Student: Which surface of the target, muconolactone delta-isomerase, does this antibody Fv cover?

The target sequence is: MEFLVRVDGADVYDLPDDEATALIEKERERGRELMEDGIIQDFWRIPGKPVNIGIWSASDVDALEEALTSLPVWSYADIDVTPLASHPMTE

The starting design is: VH: EVQLQQSGAELVRPGASVKLSCTASGFTITDYRMHWVKQRPEQGLEWIGRINLKRGSTRYAPKFQDKATITADTSSNTAYLQLSSLTSEDTAVYYCTRTYDDSYFYLDYWGQGTTLTVSS VL: DIQMTQTTSSLSASLGDRVTISCRASQDIYEELNWYQQKPDGTVKLLIYYADILQSGVPSRFSGSGSGTDYSLTISNLEQEDIATYFCQQVDGLRFTFGGGTKLEIK

Here is the predicted structure of the unmutated complex.
């Protein structure tokens, strides 16, 4: 199943300096792992904002939630998920 | 219309402190992050720091950590920059500016600048 | 911290010219770079954000480009009002680092 995932990390940048720096580094590392595992299929930054939009692939909503909660920024980020289905024009 | 009106020029002695002001109109400073930037004569711009009133947080460049204090007063819609233990290196123009409400990545409106002269 | 270098501190050009101002970062900054214009009277305006996106109200003769460590601002068809100092700025959400500026003069 594919999901449109929007991760807004703005609140991370208001944390104490050492905490914010460490969290951003861990987030980048975890993001790379999710891309290597094929969970994050495509990934984009909204220009001028600490907001990422991606296409995530997971077997079901429980698997997606496990992947999302594994993000270091989970407790701080505002995350929106939109499930995607096949479009009749591409079947 | 968005405007940032800064206080007038200051002439102060070494060792003193000064507090510069920046009053916003056309927006509410609690919805934005307010920044201060230094420019010495014939030199570039240096970011001093910012305040986020919504989160109650401040952040400073390392060079200014022990020099600058950024505060604000929501009732007057005014941000402040206090500089302590002034030296000739503090002689500069100081700008206030803001980032867009949900973005940290660009400074979209700037005040006119305040000239500070530190002279013995 | 990231260093931003504008090796050209002053540049002279004629009206109607195409001018390119360069900015180099000490490491990859992933297009998180802005351009600002400071007029002789001290007025500062944002021109370009995220390397190549034009701020609202900025003339289309301004454009930005670059990736990795190398970025540039281009002014096509130079006009008298473009007399200013141009600053690049790296942002990463935690720090805001400016280049040294490039002063543009009309000869």
């Amino acid at each position: 199943m594919e999901f449109l995932v929007r991760v807004d990390g703005a609140d991370v940048y208001d944390l104490p300096d050492d905490e914010a720096t460490a969290l951003i580094e861990k987030e980048r590392e975890r993001g790379r792992e999710l891309m290597e595992d094929g969970i994050i299929q495509d990934f984009w930054r909204i220009p001028g904002k600490p907001v990422n939009i991606g296409i995530w692939s997971a077997s079901d909503v429980d698997a997606l939630e496990e992947a999302l909660t594994s993000l270091p920024v989970w407790s701080y980020a505002d995350i929106d998920v939109t499930p995607l289905a096949s479009h009749p024009m591409t079947e | 219309e968005v405007q940032l009106q800064q206080s007038g020029a200051e002439l102060v002695r070494p060792g003193a402190s000064v507090k510069l002001s920046c009053t916003a109109s056309g927006f509410t400073i609690t919805d934005y992050r307010m920044h201060w930037v230094k420019q010495r004569p014939e030199q570039g711009l240096e970011w001093i720091g910012r305040i986020n009133l919504k989160r109650g947080s401040t952040r400073y460049a390392p060079k200014f950590q022990d020099k600058a204090t950024i505060t604000a007063d929501t009732s007057s819609n005014t941000a402040y920059l206090q500089l302590s233990s002034l030296t000739s290196e503090d002689t500069a123009v100081y700008y206030c500016t803001r980032t867009y409400d949900d973005s940290y990545f660009y400074l979209d409106y700037w005040g006119q600048g305040t000239t500070l002269t530190v002279s013995s | 911290d990231i260093q931003m270098t504008q090796t050209t501190s002053s540049l002279s050009a004629s009206l109607g010219d195409r001018v390119t101002i360069s900015c180099r970062a000490s490491q990859d900054i992933y297009e998180e770079l802005n351009w600002y214009q400071q007029k002789p009277d001290g007025t500062v305006k944002l021109l370009i954000y995220y390397a190549d996106i034009l701020q609202s109200g900025v003339p289309s003769r301004f454009s930005g480009s670059g990736s990795g460590t190398d970025y540039s601002l281009t002014i096509s068809n130079l006009e008298q009002e473009d007399i200013a100092t141009y600053f690049c700025q790296q942002v990463d959400g935690l720090r805001f680092t400016f280049g040294g500026g490039t002063k543009l003069e009309i000869k």

Tutor: It covers an acidic, largely helical stretch around D11, Y13, D14 and D17, plus strand residue R45 and the loop from P47 to P50. Binder residues carry H: or L: for the heavy or light chain, each numbered sequentially, and target residues have no prefix. All structures and binding outcomes here come from calculation, not measurement.

Student: Each step is compared with the incumbent, the best design so far. What do L:G93L and L:L94Q in CDR-L3 do?

Tutor: Predicted affinity is lower, so the start stays. L:G93 grazes Y13, while L:L94 rests against Y13 and I24. Polar glutamine may suit that hydrophobic patch less well, but the variant has no reliable model to check.

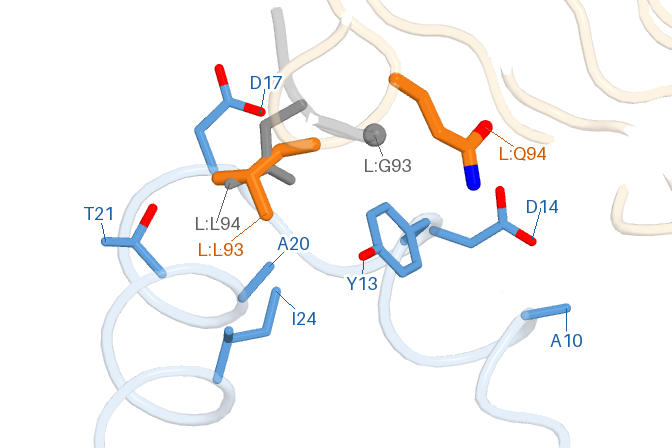
L:L94Q and L:G93L are shown near Y13 and I24, with old side chains gray, new ones orange and target residues blue. In every panel, a dashed line is a polar contact in that particular model; only those that persist from model to model count as bonds in the text.

Student: What about H:D102Y, L:D92Y and L:G93V?

Tutor: The calculation disfavors them. H:D102 has no steady partner, and both light-chain residues only brush Y13. These sparse contacts don't explain the result, and the variant's placement is uncertain.

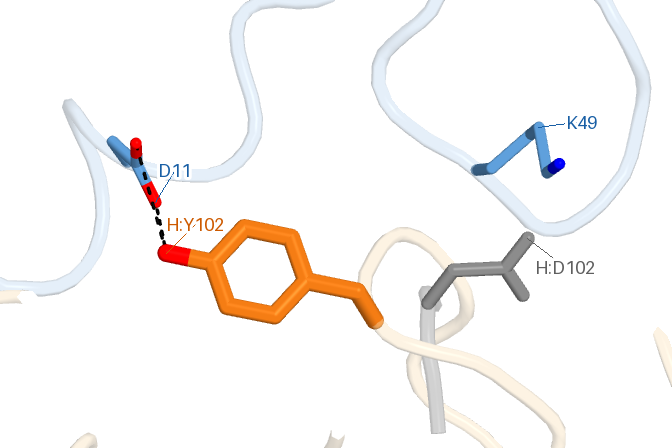
H:D102Y is shown with D11 and K49.

Student: And H:R55H, H:S57Y and H:Y106E?

Tutor: They give a poorer predicted binder, without a dependable pose. In the incumbent, H:R55 forms a salt bridge with D11, H:S57 skims D14 and H:Y106 lies against G48. Histidine, shorter and mostly neutral, probably cannot keep that bridge, though any of the three could contribute.

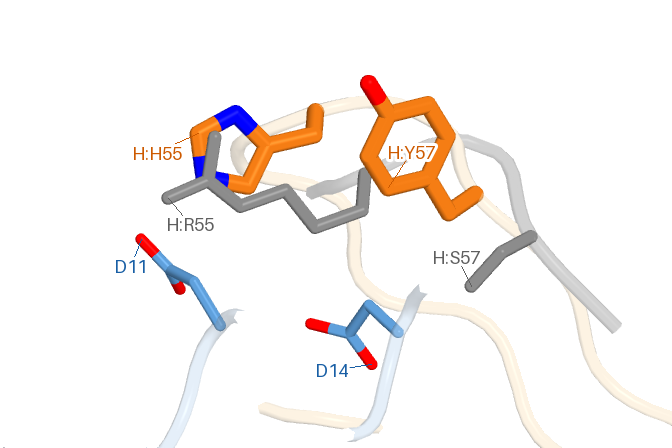
H:R55H and H:S57Y appear with D11 and D14.

Student: How do H:S57D, H:F105Y and L:Y49F fare?

Tutor: They are predicted to destabilize the complex, and their new contacts are unclear. H:S57D may put a negative charge beside D14. The others add a hydroxyl to the ring against P50 and remove one from a framework ring near P47 and G48.

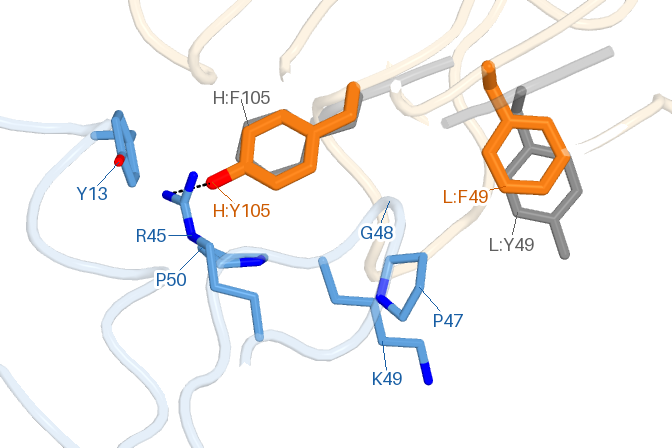
H:F105Y and L:Y49F are drawn with P47, G48 and P50.

Student: What comes of H:S103A, H:Y104M and L:D92Y?

Tutor: This is a better predicted binder and becomes the incumbent. All three old residues make only glancing contact. Now H:A103 packs against K49, flexible H:M104 fits against A10, Y13 and P50, and L:Y92 both leans on R28 and hydrogen-bonds to it. Elsewhere, L:Y49 settles onto P47 and L:L94 trades I24 for D17. The broader packing plausibly helps, but the credit belongs to the set.

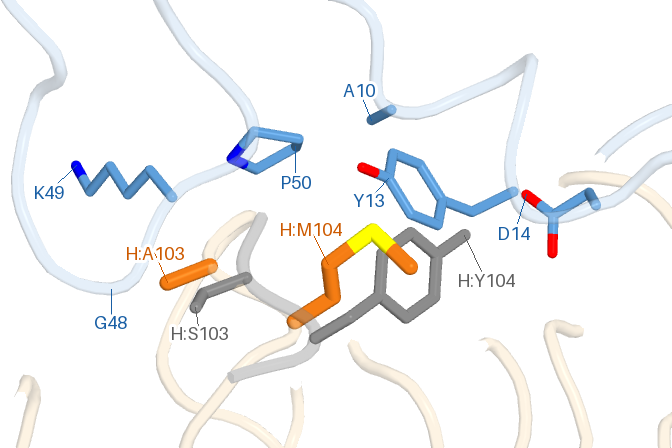
H:Y104M and H:S103A are shown with A10, Y13, K49 and P50.

Student: From there, what about H:R59D, L:Y50G and L:L94Y?

Tutor: Predicted affinity is far lower. H:R59 hydrogen-bonds to the backbone of Y13 and L15 and pairs with D17, which aspartate would likely repel. Glycine removes the ring covering R45 and P47, and tyrosine may crowd the place of L:L94 against Y13, D17 and A20. No trustworthy pose emerges to confirm this.

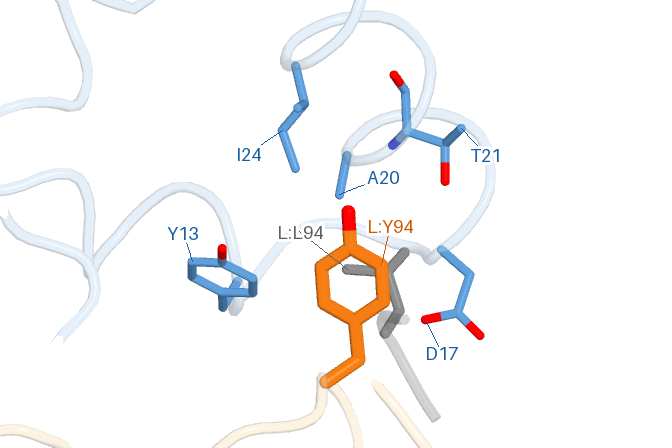
L:L94Y appears with Y13, D17 and A20.

Student: Suppose the step is H:R55K, H:D102E and L:R95Y?

Tutor: The calculation favors it, and all three carry forward. H:K55 preserves the salt bridge to D11, and the longer H:E102 just reaches the loop at G48 to P50. L:Y95 replaces a salt bridge to D17 with a hydrogen bond and packing, suggesting that this position needs no charge. H:S57 also gains packing against D14.

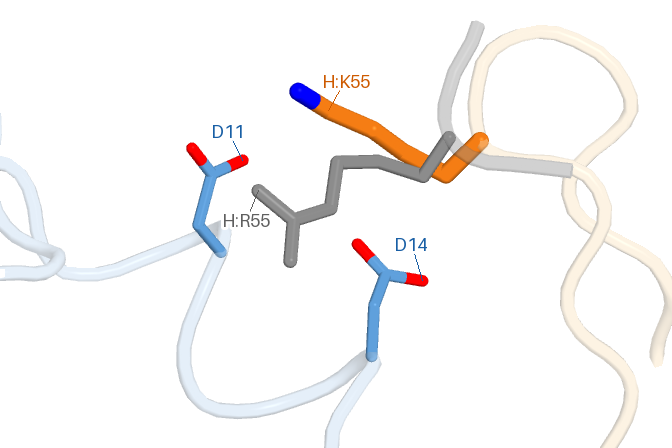
H:R55K is drawn with D11 and D14.

Student: What happens with H:N52R, H:E102W and H:F105Y?

Tutor: The result is a much poorer predicted binder that cannot be placed with confidence. H:N52 hydrogen-bonds to D14, H:E102 skims the loop, and H:F105 nestles among Y13, G48, K49 and P50, bonding backbone to backbone with G48. Every replacement is larger, so crowding is one possible cause.

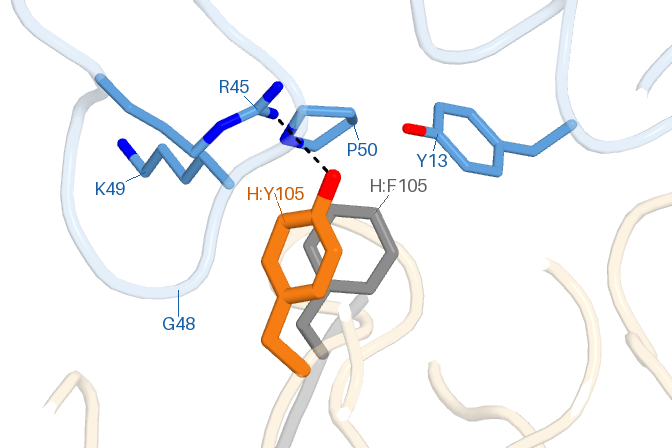
H:F105Y is shown with Y13, G48, K49 and P50.

Student: And H:R33N, H:E102L and L:Y49H?

Tutor: These are strongly disfavored, leaving the binding geometry unresolved. Neutral asparagine cannot reproduce the salt bridge from H:R33 to D14, and histidine may cover P47 less well than L:Y49. H:E102 has little contact to lose.

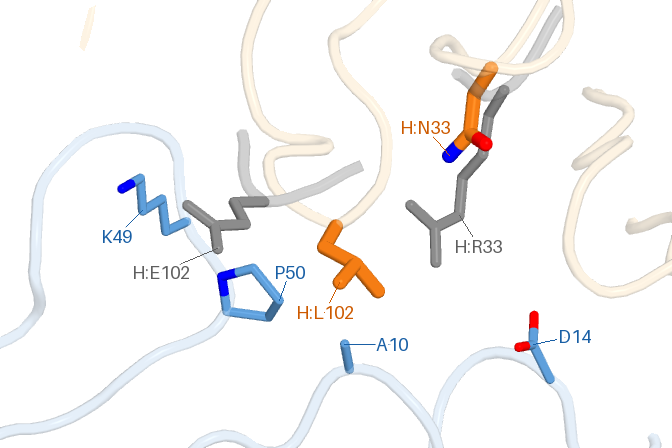
H:E102L and H:R33N appear with D14, K49 and P50.

Student: How about H:N52S, L:Y30D and L:I53V?

Tutor: Predicted affinity is higher, making this the incumbent. H:S52 gives up the hydrogen bond to D14, L:V53 sits against P47 as isoleucine does, and neither L:Y30 nor L:D30 has a lasting contact. The contacts leave the gain unexplained.

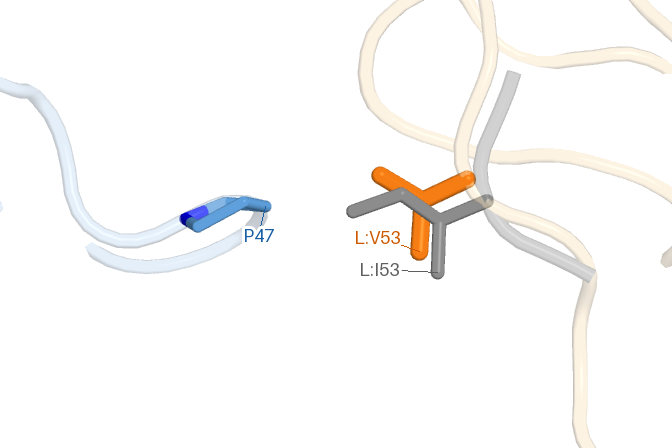
L:I53V is drawn with P47.

Student: What do L:Y49F, L:V53I and L:Y92G do?

Tutor: They lower predicted affinity and are dropped. L:F49 and L:I53 both keep contact with P47, but L:G92 loses the hydrogen bond and packing with R28. That loss looks the likeliest cause.

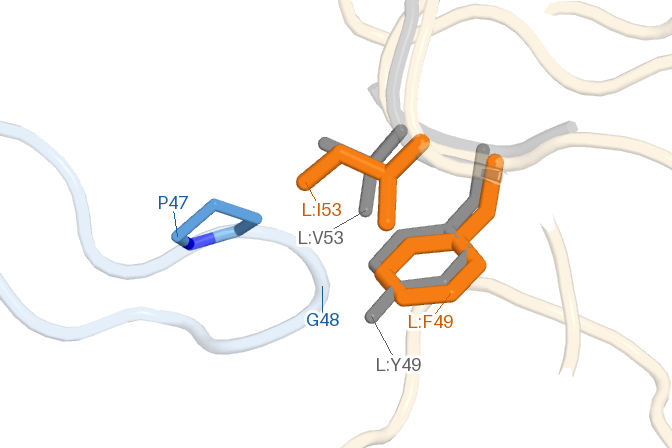
L:Y49F and L:V53I are shown with P47 and G48.

Student: What if L:Y92G comes with H:R59G and H:Y106T?

Tutor: That is predicted to destabilize the complex greatly. The hold on R28 goes again, H:G59 loses the bonds to Y13, L15 and D17, and H:T106 scarcely reaches G48. The salt bridge from H:R50 to D14 and the backbone bond from H:M104 to G48 also vanish, so trimming side chains seems to loosen other contacts too.

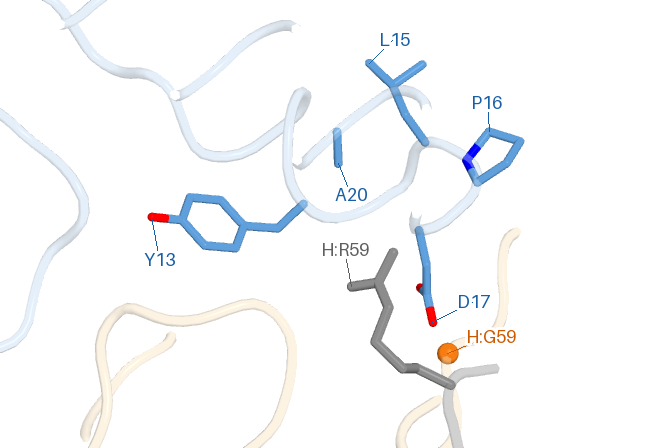
H:R59G appears with Y13, L15 and D17.

Student: What about H:D101E and L:G93D?

Tutor: The pair makes a better predicted binder and is kept. Neither position steadily touches the target before or after. An effect on loop shape is conceivable, but the contacts offer no explanation.

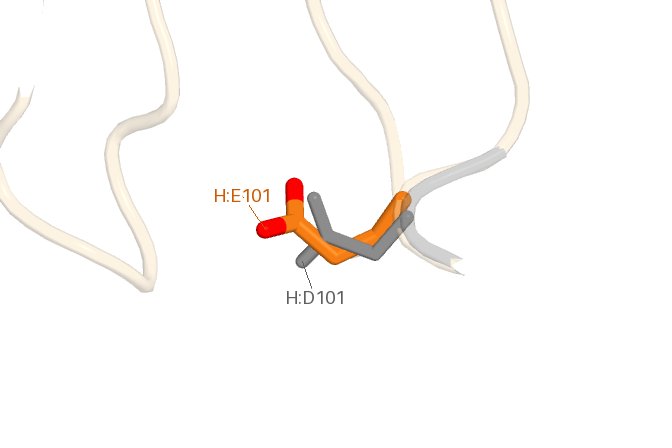
H:D101E is shown with no target residue close enough to draw.

Student: How do H:K55H, H:R59H and L:L94R turn out?

Tutor: Predicted affinity falls sharply, and no convincing pose remains. The histidines probably forfeit the salt bridges to D11 and D17. Arginine also brings a long, charged side chain where L:L94 fits against Y13, D17, A20 and T21.

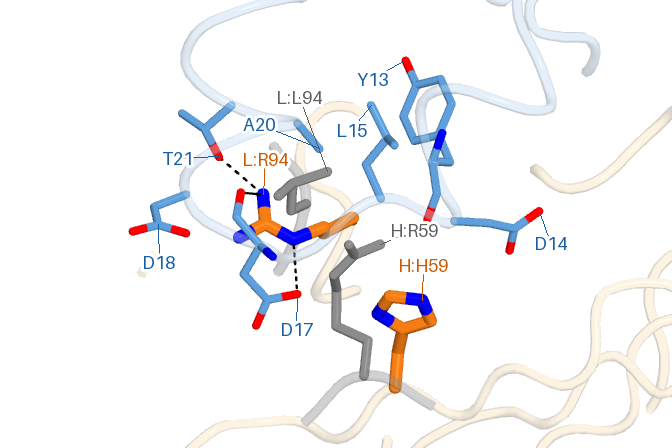
L:L94R and H:R59H are drawn with Y13, D17, A20 and T21.

Student: And L:Y50R with L:L94V?

Tutor: The calculation disfavors the pair. L:R50 still lies against R45 and P47, but puts a positive charge near that of R45. The shorter L:V94 loses leucine's packing and only grazes A20, T21 and I24. Either repulsion or looser fit could be responsible.

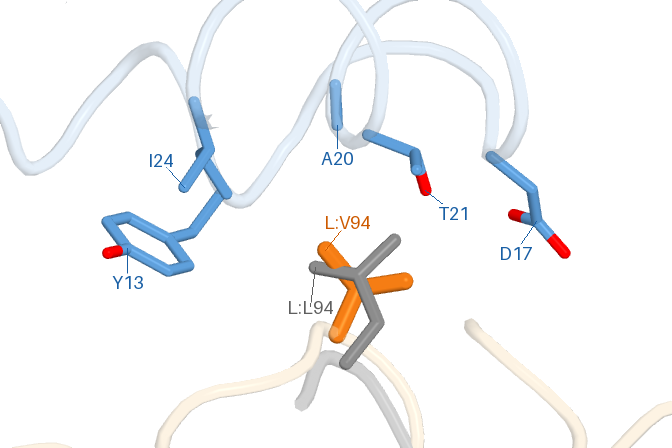
L:L94V appears with Y13, A20, T21 and I24.

Student: What follows from H:T58I, H:Y100D and L:V91H?

Tutor: Predicted affinity is essentially unchanged, so the incumbent stays. None of these positions engages the target in either form. Elsewhere, H:E102 gains a salt bridge to K49 while H:F105 loses its backbone bond to G48, changes that may cancel.

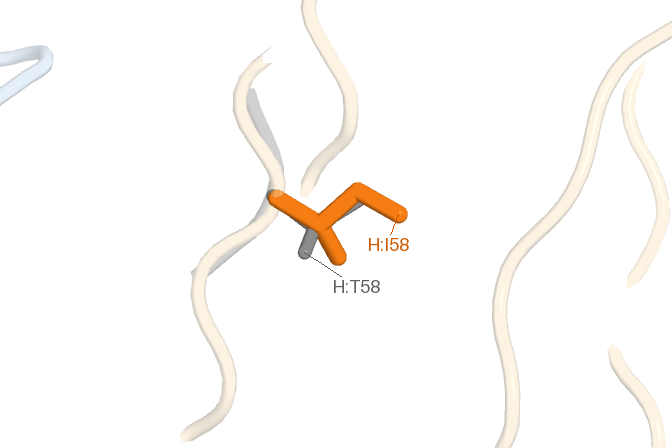
H:T58I is shown without any target residue near enough to include.

Student: Which design is best overall?

Tutor: The incumbent, a far better predicted binder than the start, with a confidently modelled interface. It carries H:N52S, H:R55K, H:D101E, H:D102E, H:S103A, H:Y104M, L:Y30D, L:I53V, L:D92Y, L:G93D and L:R95Y.

Its sequence is: VH: EVQLQQSGAELVRPGASVKLSCTASGFTITDYRMHWVKQRPEQGLEWIGRISLKKGSTRYAPKFQDKATITADTSSNTAYLQLSSLTSEDTAVYYCTRTYEEAMFYLDYWGQGTTLTVSS VL: DIQMTQTTSSLSASLGDRVTISCRASQDIDEELNWYQQKPDGTVKLLIYYADVLQSGVPSRFSGSGSGTDYSLTISNLEQEDIATYFCQQVYDLYFTFGGGTKLEIK

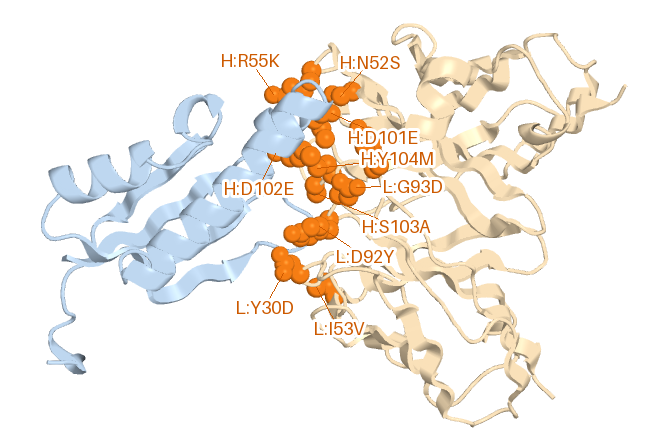
The whole final complex shows the target in pale blue, the binder in pale orange and side chains that differ from the start as orange spheres.

Student: So what does this target want from a binder?

Tutor: The predictions favor positive heavy-chain side chains facing the acidic stretch: H:R33 and H:R50 at D14, H:K55 at D11 and H:R59 at D17. At the loop they favor nonpolar and aromatic packing from H:A103, H:M104, H:F105 and H:Y106, with L:Y49, L:Y50 and L:V53 around P47 and acidic L:E32 opposite R45. In CDR-L3, they favor L:L94 against the helical surface, flanked by L:Y92 and L:Y95, which combine packing with hydrogen bonds to R28 and D17 respectively.

They disfavor sets that remove those positive anchors, put a positive charge beside R45, shrink contacting tyrosines to glycine, or replace L:L94 or H:F105. Because the mutations come in groups, each single-position preference remains an inference.